# Reshaping a minibinder for the toxin MazF

The target is the toxin MazF from Streptococcus.

Target sequence: MNDIEVYSVLVSCINYADGTGSKIRPAVVVKFNNEVIRTYRLTTKYENKSDYIKSQYLEVIDWAKANLKRRSWIDTIQYYDLENKGFNIKIIGKLSDRDIERLKDFLKGRGL

Starting minibinder sequence: VDFEELYKKSPKAFLRELKSLVEKNPDDAEAYARIAGRIFREGGLIRLARTALRIVEQLDEENPDEDAKRVVALFERLEKEV

Predicted starting complex, target first:
């Protein structure tokens, strides 16, 4: 049983390798099957990036509807695969319809 | 810059260019580490891609100068492996 949909917004808890704590990583689901969830990371760190890096980020316009806490960008540089076991993963929302279409267009334009 | 083409010509030159770009703007460090991971994965070097992603998981965007040091060290290590 899973609540996952393509374009769901999830968070995952990643432990630091040195055992000193953990961090929460929001991401957007772009593809999944019973074993793997493919995501792009979300970030709030945008302003100080170079223009080349900024060009690979897509702003989430309706971040509040997606249950994100503040302005966020989808980092499409590289996807990150997560195990679809529910372990350390929580679905918190879904992109709005317009942000879904913006992401589809963005990925198509980048050949992704 | 077309990193895919640069990588095909010379993986060492590719890593040196990424190192230079991170040194120029430490705030880009995690992004260029992810670019390296993507290019290695697409090129079939899965072990090196995993090495890059492992470092990315340890980075802290609140400390760009420290992140840049770690990513530069990653690129220097990877340069020896290609």
């Amino acid at each position: 049983m899973n609540d996952i949909e393509v374009y769901s917004v999830l968070v995952s808890c990643i432990n630091y390798a040195d055992g000193t704590g953990s961090k929460i990583r929001p991401a957007v689901v772009v593809k999944f099957n019973n074993e793997v969830i493919r995501t792009y990371r979300l970030t709030t760190k945008y302003e100080n990036k170079s223009d080349y890096i900024k060009s690979q980020y897509l702003e989430v316009i309706d971040w509040a509807k997606a249950n994100l806490k503040r302005r966020s960008w989808i980092d499409t540089i590289q996807y990150y695969d997560l195990e679809n076991k529910g372990f350390n993963i929580k679905i918190i929302g879904k992109l709005s319809d317009r942000d879904i279409e913006r992401l589809k267009d963005f990925l198509k334009g980048r050949g992704l | 810059v077309d990193f895919e083409e640069l990588y095909k010509k010379s993986p060492k030159a590719f890593l040196r260019e990424l190192k230079s770009l991170v040194e120029k703007n430490p705030d880009d460090a995690e992004a260029y580490a992810r670019i390296a991971g993507r290019i290695f994965r697409e090129g079939g070097l899965i072990r090196l891609a995993r090495t890059a992603l492992r470092i990315v998981e340890q980075l802290d965007e609140e400390n760009p100068d420290e992140d840049a040091k770690r990513v530069v060290a990653l690129f220097e290590r990877l340069e020896k492996e290609v």

All structures and outcomes here are computed predictions, and none has been tested in the laboratory.

## 1. A31W/R34N/E61Q/E62D

What happens when the binder takes A31W/R34N in helix 3 together with E61Q/E62D in the loop after helix 4? Predicted affinity is far lower, and the starting design remains the current lead.

In the lead, A31 rests against target I53, R34 forms a salt bridge with target D75, and the loop glutamates engage target T43 and K45. The variant cannot be placed reliably on MazF, so its contacts are unknown. Tryptophan may be too bulky for the alanine's site, but no single substitution can be blamed.

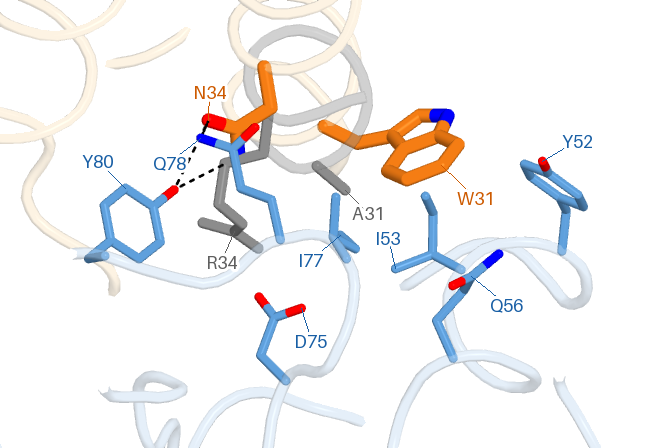
R34N and A31W near target Y52, I53, D75 and I77, with old side chains in gray, new ones in orange and target residues in blue. Only one of the repeated predictions is pictured each time, with dashes for its possible hydrogen bonds; only those that persist from model to model count as bonds in the text.

## 2. E62R

How does the binder respond to E62R, a charge reversal in that loop? Computed binding stays about level, and the substitution is not kept.

The salt bridge from E62 to target K45 disappears, and the arginine only grazes target Y16. Meanwhile binder E61 picks up a salt bridge with target R25, and binder R41 lets go of target Y79. Either the K45 bridge is worth little or the new pairing makes up for it.

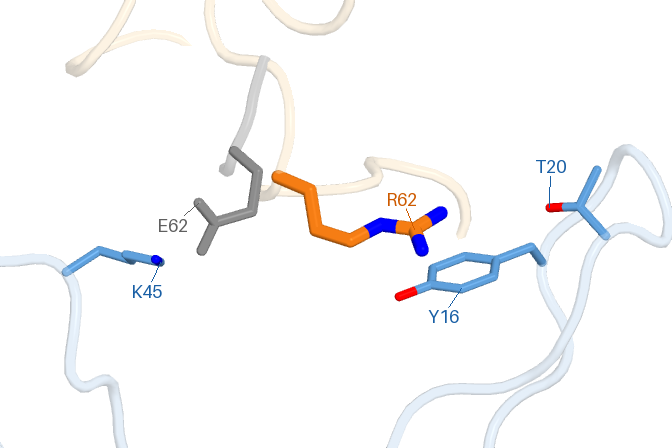
E62R beside target Y16, T20 and K45.

## 3. R38L

What does R38L do, trading a long, charged side chain in helix 3 for a hydrophobic one? It leaves predicted affinity essentially unchanged, so the lead keeps its arginine.

R38 donates a hydrogen bond to the backbone of target I77 and lies against target Q78, whereas leucine scarcely reaches either. The salt bridge to target R41 also passes from binder E30 to binder E57. In this background, the contacts of R38 appear dispensable.

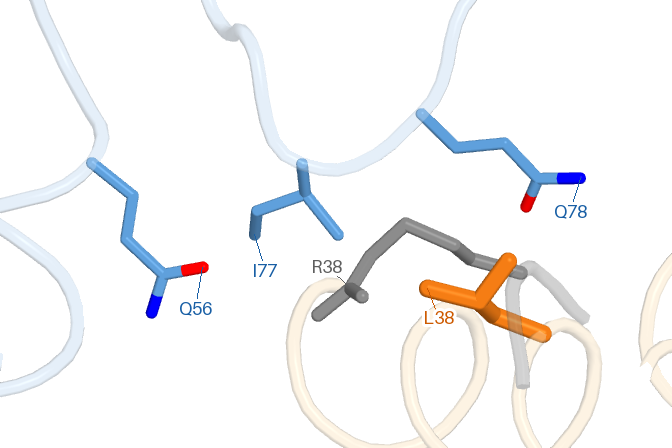
R38L with target Q56, I77 and Q78.

## 4. Q58R

Suppose helix 4 gains a positive charge through Q58R: what follows? Computed binding goes up, and this variant becomes the current lead.

The glutamine only brushes target K23. Arginine settles against target Y16 and forms a salt bridge with target D18, both in a loop. Its long stem and charged tip probably suit an aromatic ring with an acid nearby. The gain comes even though binder R41 loses its hold on target Y79.

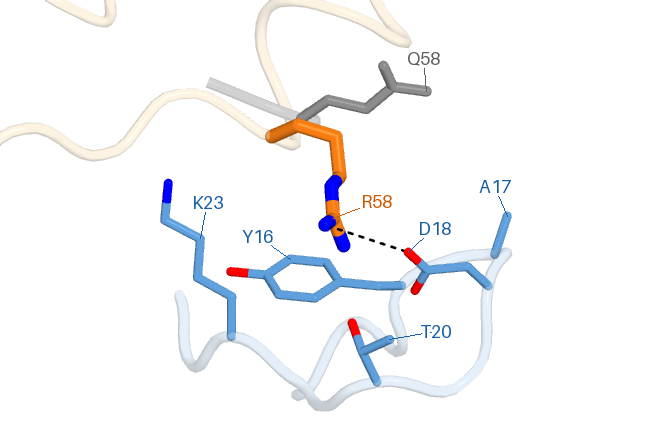
Q58R among target Y16, D18, T20 and K23.

## 5. A31I

How does a branched side chain fare in helix 3, with A31I? The substitution is predicted to impair binding, and alanine stays.

Alanine touches only target I53, while isoleucine also reaches target K49 and I77. Nearby, however, binder R34 loses its hydrogen bond to the backbone of target Q78 and its packing against target Y80. The extra bulk plausibly shifts the helix, a reminder that a residue can gain contacts at its neighbours' expense.

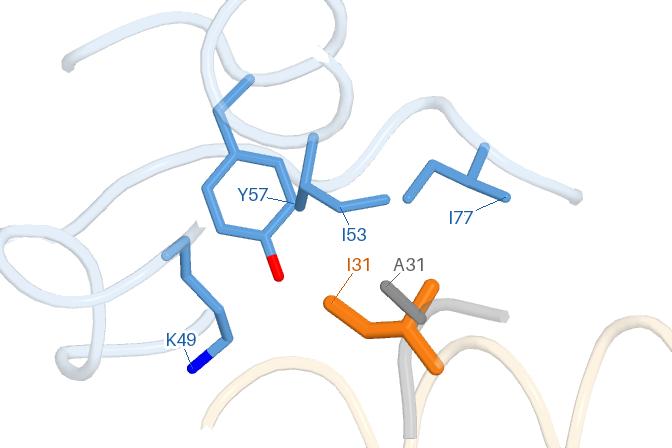
A31I with target K49, I53, Y57 and I77.

## 6. E62Q

What if the loop glutamate becomes a neutral amide of similar size, through E62Q? Predicted affinity hardly moves, and the lead stands.

The salt bridge to target K45 is gone, and glutamine finds no lasting partner. Together with E62R, this suggests that the bridge contributes little, as is common for charge pairs that must compete with water.

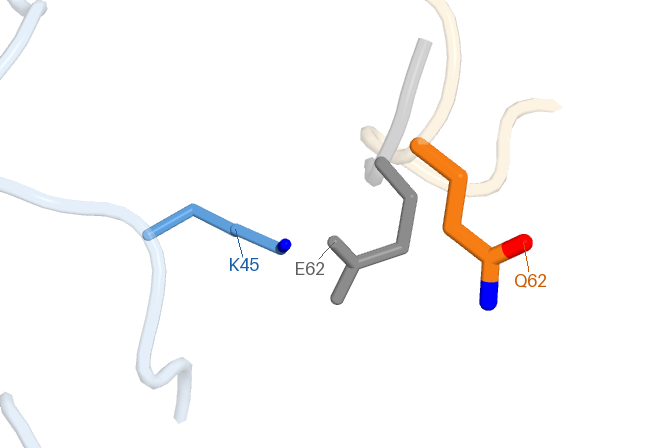
E62Q next to target K45.

## 7. G37Q

Glycine has no side chain, so what comes of giving this helix 3 position one with G37Q? Predicted affinity is higher, and G37Q joins Q58R in the current lead.

Where glycine makes only glancing contact with target Q78, glutamine forms a hydrogen bond to target Y80. Binder R41 regains its hydrogen bond and packing with target Y79, and binder E57 bonds to the backbone of target A17. The amide seems well suited to reach the tyrosine, and replacing a flexible glycine may also steady the helix.

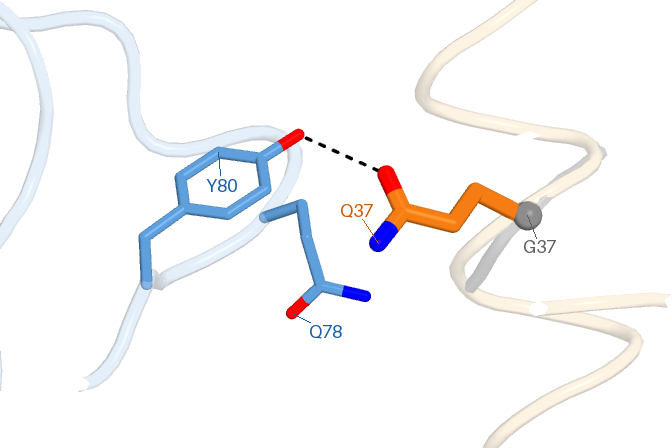
G37Q beside target Q78 and Y80.

## 8. Y32I/R34M/L59A/E61A

What is the effect of Y32I/R34M/L59A/E61A, which makes helix 3 less polar and trims the loop after helix 4? Computed binding goes down sharply, and the set is dropped.

Y32 lies against target Y52 and I53, but isoleucine keeps only a faint touch on I53. M34 packs against target D75, I77 and Y80 without arginine's salt bridge or hydrogen bond. A61 gives up salt bridges to target R41 and K49 and a hydrogen bond to target T43, while position 59 retains its backbone bond to target K23. Binder Q37 also loses its bond to target Y80. Any of these losses could contribute.

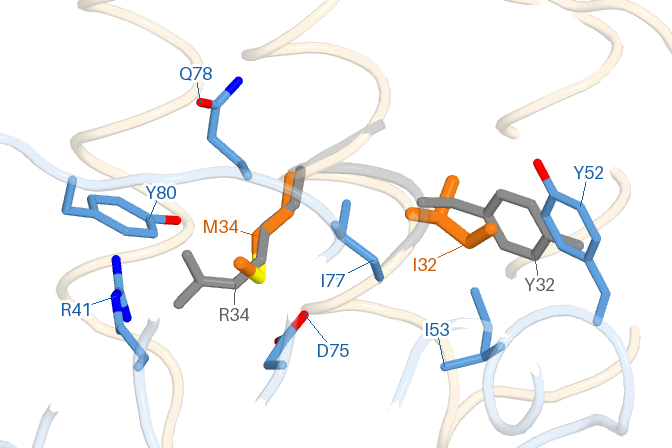
R34M and Y32I with target Y52, I53, D75, I77 and Y80.

## 9. R38M

How does flexible, uncharged methionine serve in helix 3, with R38M? Predicted affinity is lower, so R38 is retained.

Methionine still leans on target Q78 but cannot make arginine's hydrogen bond to the backbone of target I77. Binder Q37 also loses its bond to target Y80, and binder R41 its contacts with target Y79. Since R38L is tolerated in a design without Q37, the cost here may come from disturbing that newer network more than from losing the I77 bond itself.

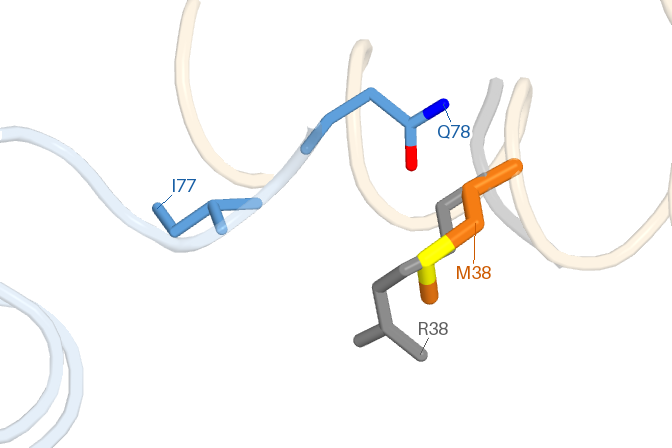
R38M next to target I77 and Q78.

## 10. E30N/R38H/R41M/E62R

What happens when charged residues across helix 3 and the loop change together, as E30N/R38H/R41M/E62R? The combination is predicted to impair binding severely and is not carried forward.

At binder position 30, a salt bridge to target R41 becomes a hydrogen bond. H38 bonds to target Q78 instead of the I77 backbone. M41 abandons target Q78 and Y79, R62 has no stable partner, and binder Q37 loses its bond to target Y80. E62R alone is neutral in an earlier background, so suspicion falls on the helix 3 substitutions as a group.

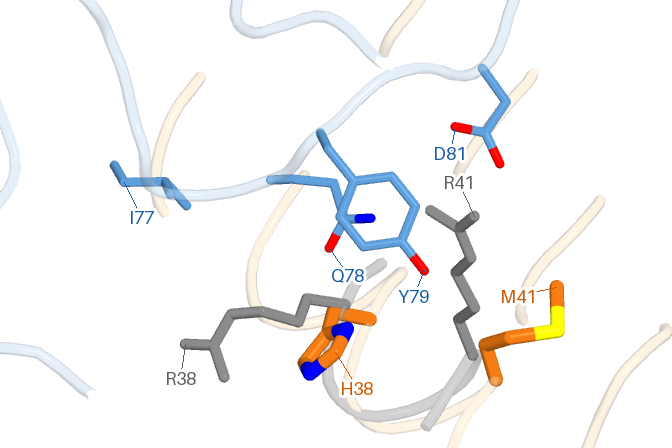
R38H and R41M with target I77, Q78, Y79 and D81.

## 11. D28T

Near the start of helix 3, what difference does D28T make? Computed binding goes down, and the lead keeps its aspartate.

D28 forms hydrogen bonds to both the backbone and side chain of target S50, and rests against target S50 and I53. Threonine preserves only the I53 contact. New hydrogen bonds appear from binder D27 to target N48 and from binder Y32 to target S50, yet they apparently cannot replace the carboxylate's close fit to this loop.

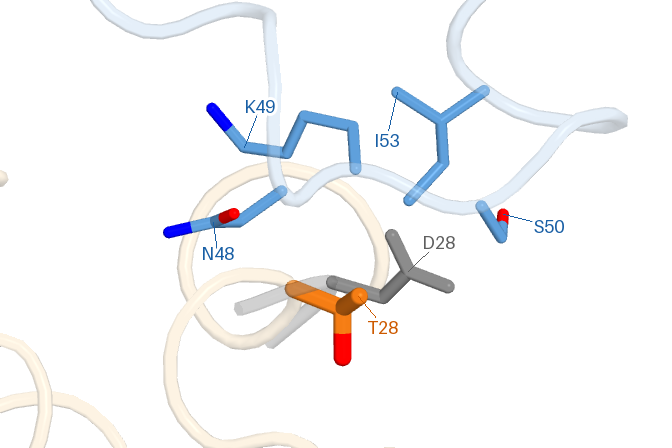
D28T among target N48, K49, S50 and I53.

## 12. D28Q/E57Q/R58M/E62W

Where does D28Q/E57Q/R58M/E62W take the binder, by removing charges from helix 3, helix 4 and the loop? Predicted affinity is much lower, and the lead is unchanged.

In the lead, D28 holds target S50, E57 and R58 engage the target loop from Y16 to T20, and E62 pairs with target K45. No dependable arrangement of the new complex emerges for comparison. Earlier single substitutions make positions 28 and 58 plausible causes, though this variant cannot separate them from the rest.

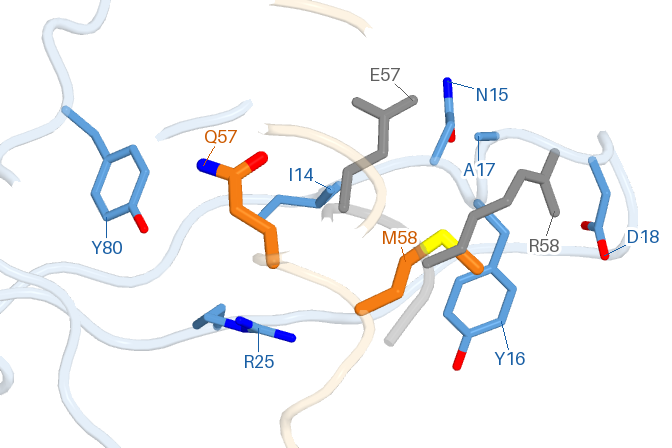
R58M and E57Q near target Y16, A17, D18 and R25.

## 13. E57W

What does a large aromatic ring do in helix 4, introduced by E57W? Computed binding is about the same, and glutamate remains.

E57 lies against target Y16 and bonds to the backbone of target A17. Tryptophan instead contacts target I14 and Y80, with its own backbone bonding to target R25, while binder I35 settles against target I77. The exchange appears to be roughly even.

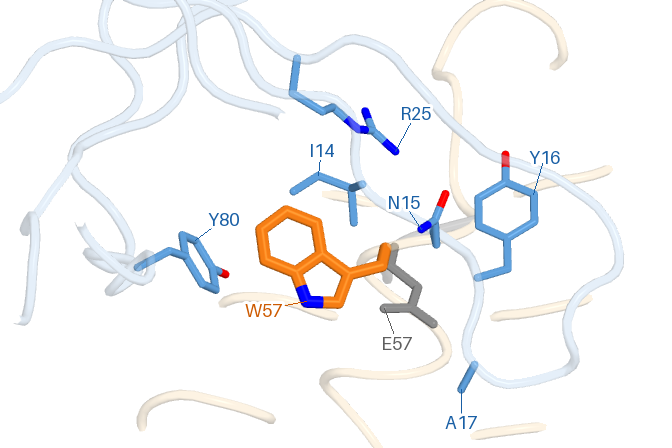
E57W with target I14, Y16, A17, R25 and Y80.

## 14. N25G/Y32L/R58K/L59F

How does N25G/Y32L/R58K/L59F fare, altering helices 3 and 4 and a loop beside each? Computed binding goes down steeply, so none of it is adopted.

K58 reproduces arginine's contacts with target Y16, D18 and T20, and F59 keeps the backbone bond to target K23. However, G25 loses the hydrogen bond to the backbone of target N48, and L32 leaves target Y52 and barely reaches I53. Binder R34 also stops packing against target R41. Both variants that replace Y32 do badly, which hints that its ring matters, although neither isolates it.

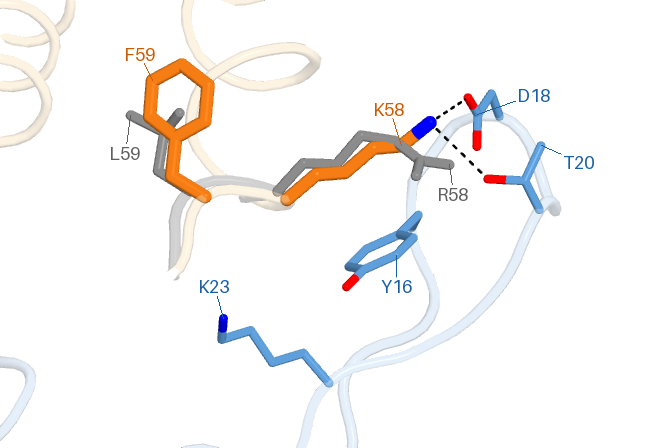
R58K and L59F beside target Y16, D18, T20 and K23.

## 15. R34Q/L53Q/D67N/K80R

What results from R34Q/L53Q/D67N/K80R, spread over helices 3, 4 and 5? The set is predicted to improve binding, and all of it enters the current lead.

R34 pairs with target D75 but sits close to the positive charge of target R41. Glutamine removes that repulsion while forming hydrogen bonds to target D75 and Y80 and resting on target I77. Q53 lies against target Y80 as leucine does, and binder N67 and R80 make no persistent contact.

Elsewhere, binder E30 gains a salt bridge to target R25, while binder E57 and R58 lose hydrogen bonds to target A17 and T20, respectively. Relief of repulsion is an attractive explanation, but the credit belongs to the group.

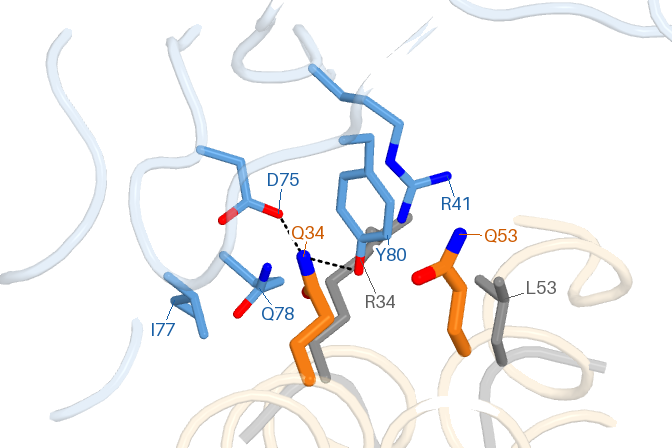
R34Q and L53Q with target R41, D75, I77, Q78 and Y80.

## 16. I35L

What does moving a side chain's branch point do in helix 3, with I35L? Predicted affinity holds about steady, and isoleucine stays.

I35 only skims target Y52, I53, Q56 and I77, and leucine is similarly loose against Y52 and I77. Neither fits closely, which probably explains why the change of shape has so little effect.

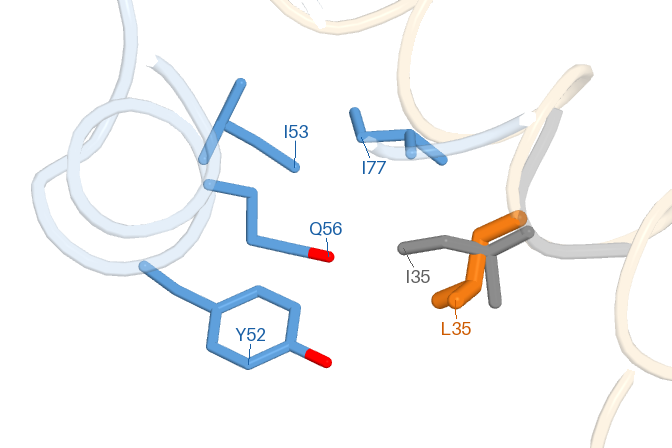
I35L among target Y52, I53, Q56 and I77.

## 17. V56I

And what comes of an extra carbon in helix 4, through V56I? There is no appreciable change in computed binding, so valine is kept.

Both side chains make only marginal contact with target R41 and Y80. Binder R58 recovers its hydrogen bond to target T20 and binder E61 packs against target T43, but these additions seem to count for little.

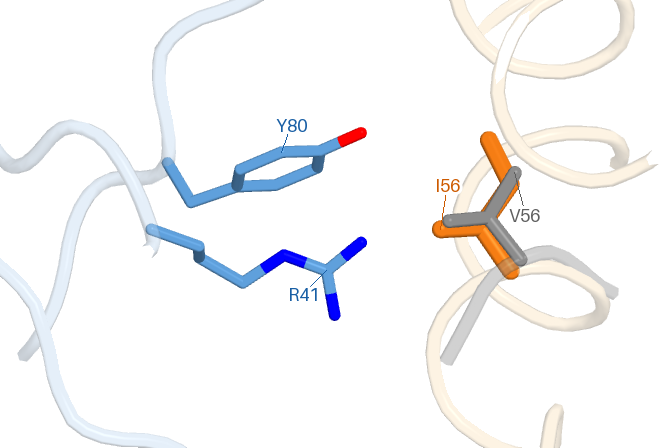
V56I beside target R41 and Y80.

## What MazF wants from a binder

The best design overall is variant 15, which carries R34Q/G37Q/L53Q/Q58R/D67N/K80R. Its predicted affinity is far higher than that of the starting design, and its interface is modelled with confidence.

Final sequence: VDFEELYKKSPKAFLRELKSLVEKNPDDAEAYAQIAQRIFREGGLIRLARTAQRIVERLDEENPDENAKRVVALFERLEREV

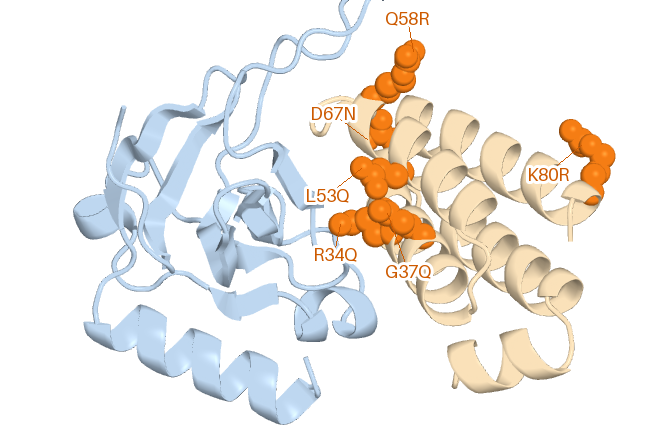
The whole final complex, with the target in pale blue, the binder in pale orange and side chains that differ from the start as orange spheres.

The predictions favor an interface carried mainly by binder helix 3. At one end, they favor aspartate at 28 to grip target S50, a small alanine at 31 against target I53 and, less certainly, tyrosine at 32 against target Y52. Further along, they favor polar side chains: glutamine at 37 for target Y80, and arginines at 38 and 41 for the target stretch from I77 to Y79. A neutral amide at 34 appears to suit the mixed charges of target D75 and R41, although the evidence for binder positions 34 and 41 comes only from grouped substitutions.

On helix 4, the predictions favor a long, positive side chain at 58 facing target D18. In the loops, binder N25 meets target N48, and binder E61 meets target R25, T43 and K45, though neither is tested alone. Binder positions 35, 56, 57 and 62 tolerate the single substitutions tried.

The changes to avoid, as modelled, are added bulk at 31, loss of the aspartate at 28, and substitutions that disrupt the hydrogen bonds between helix 3 and the target segment from I77 to Y80.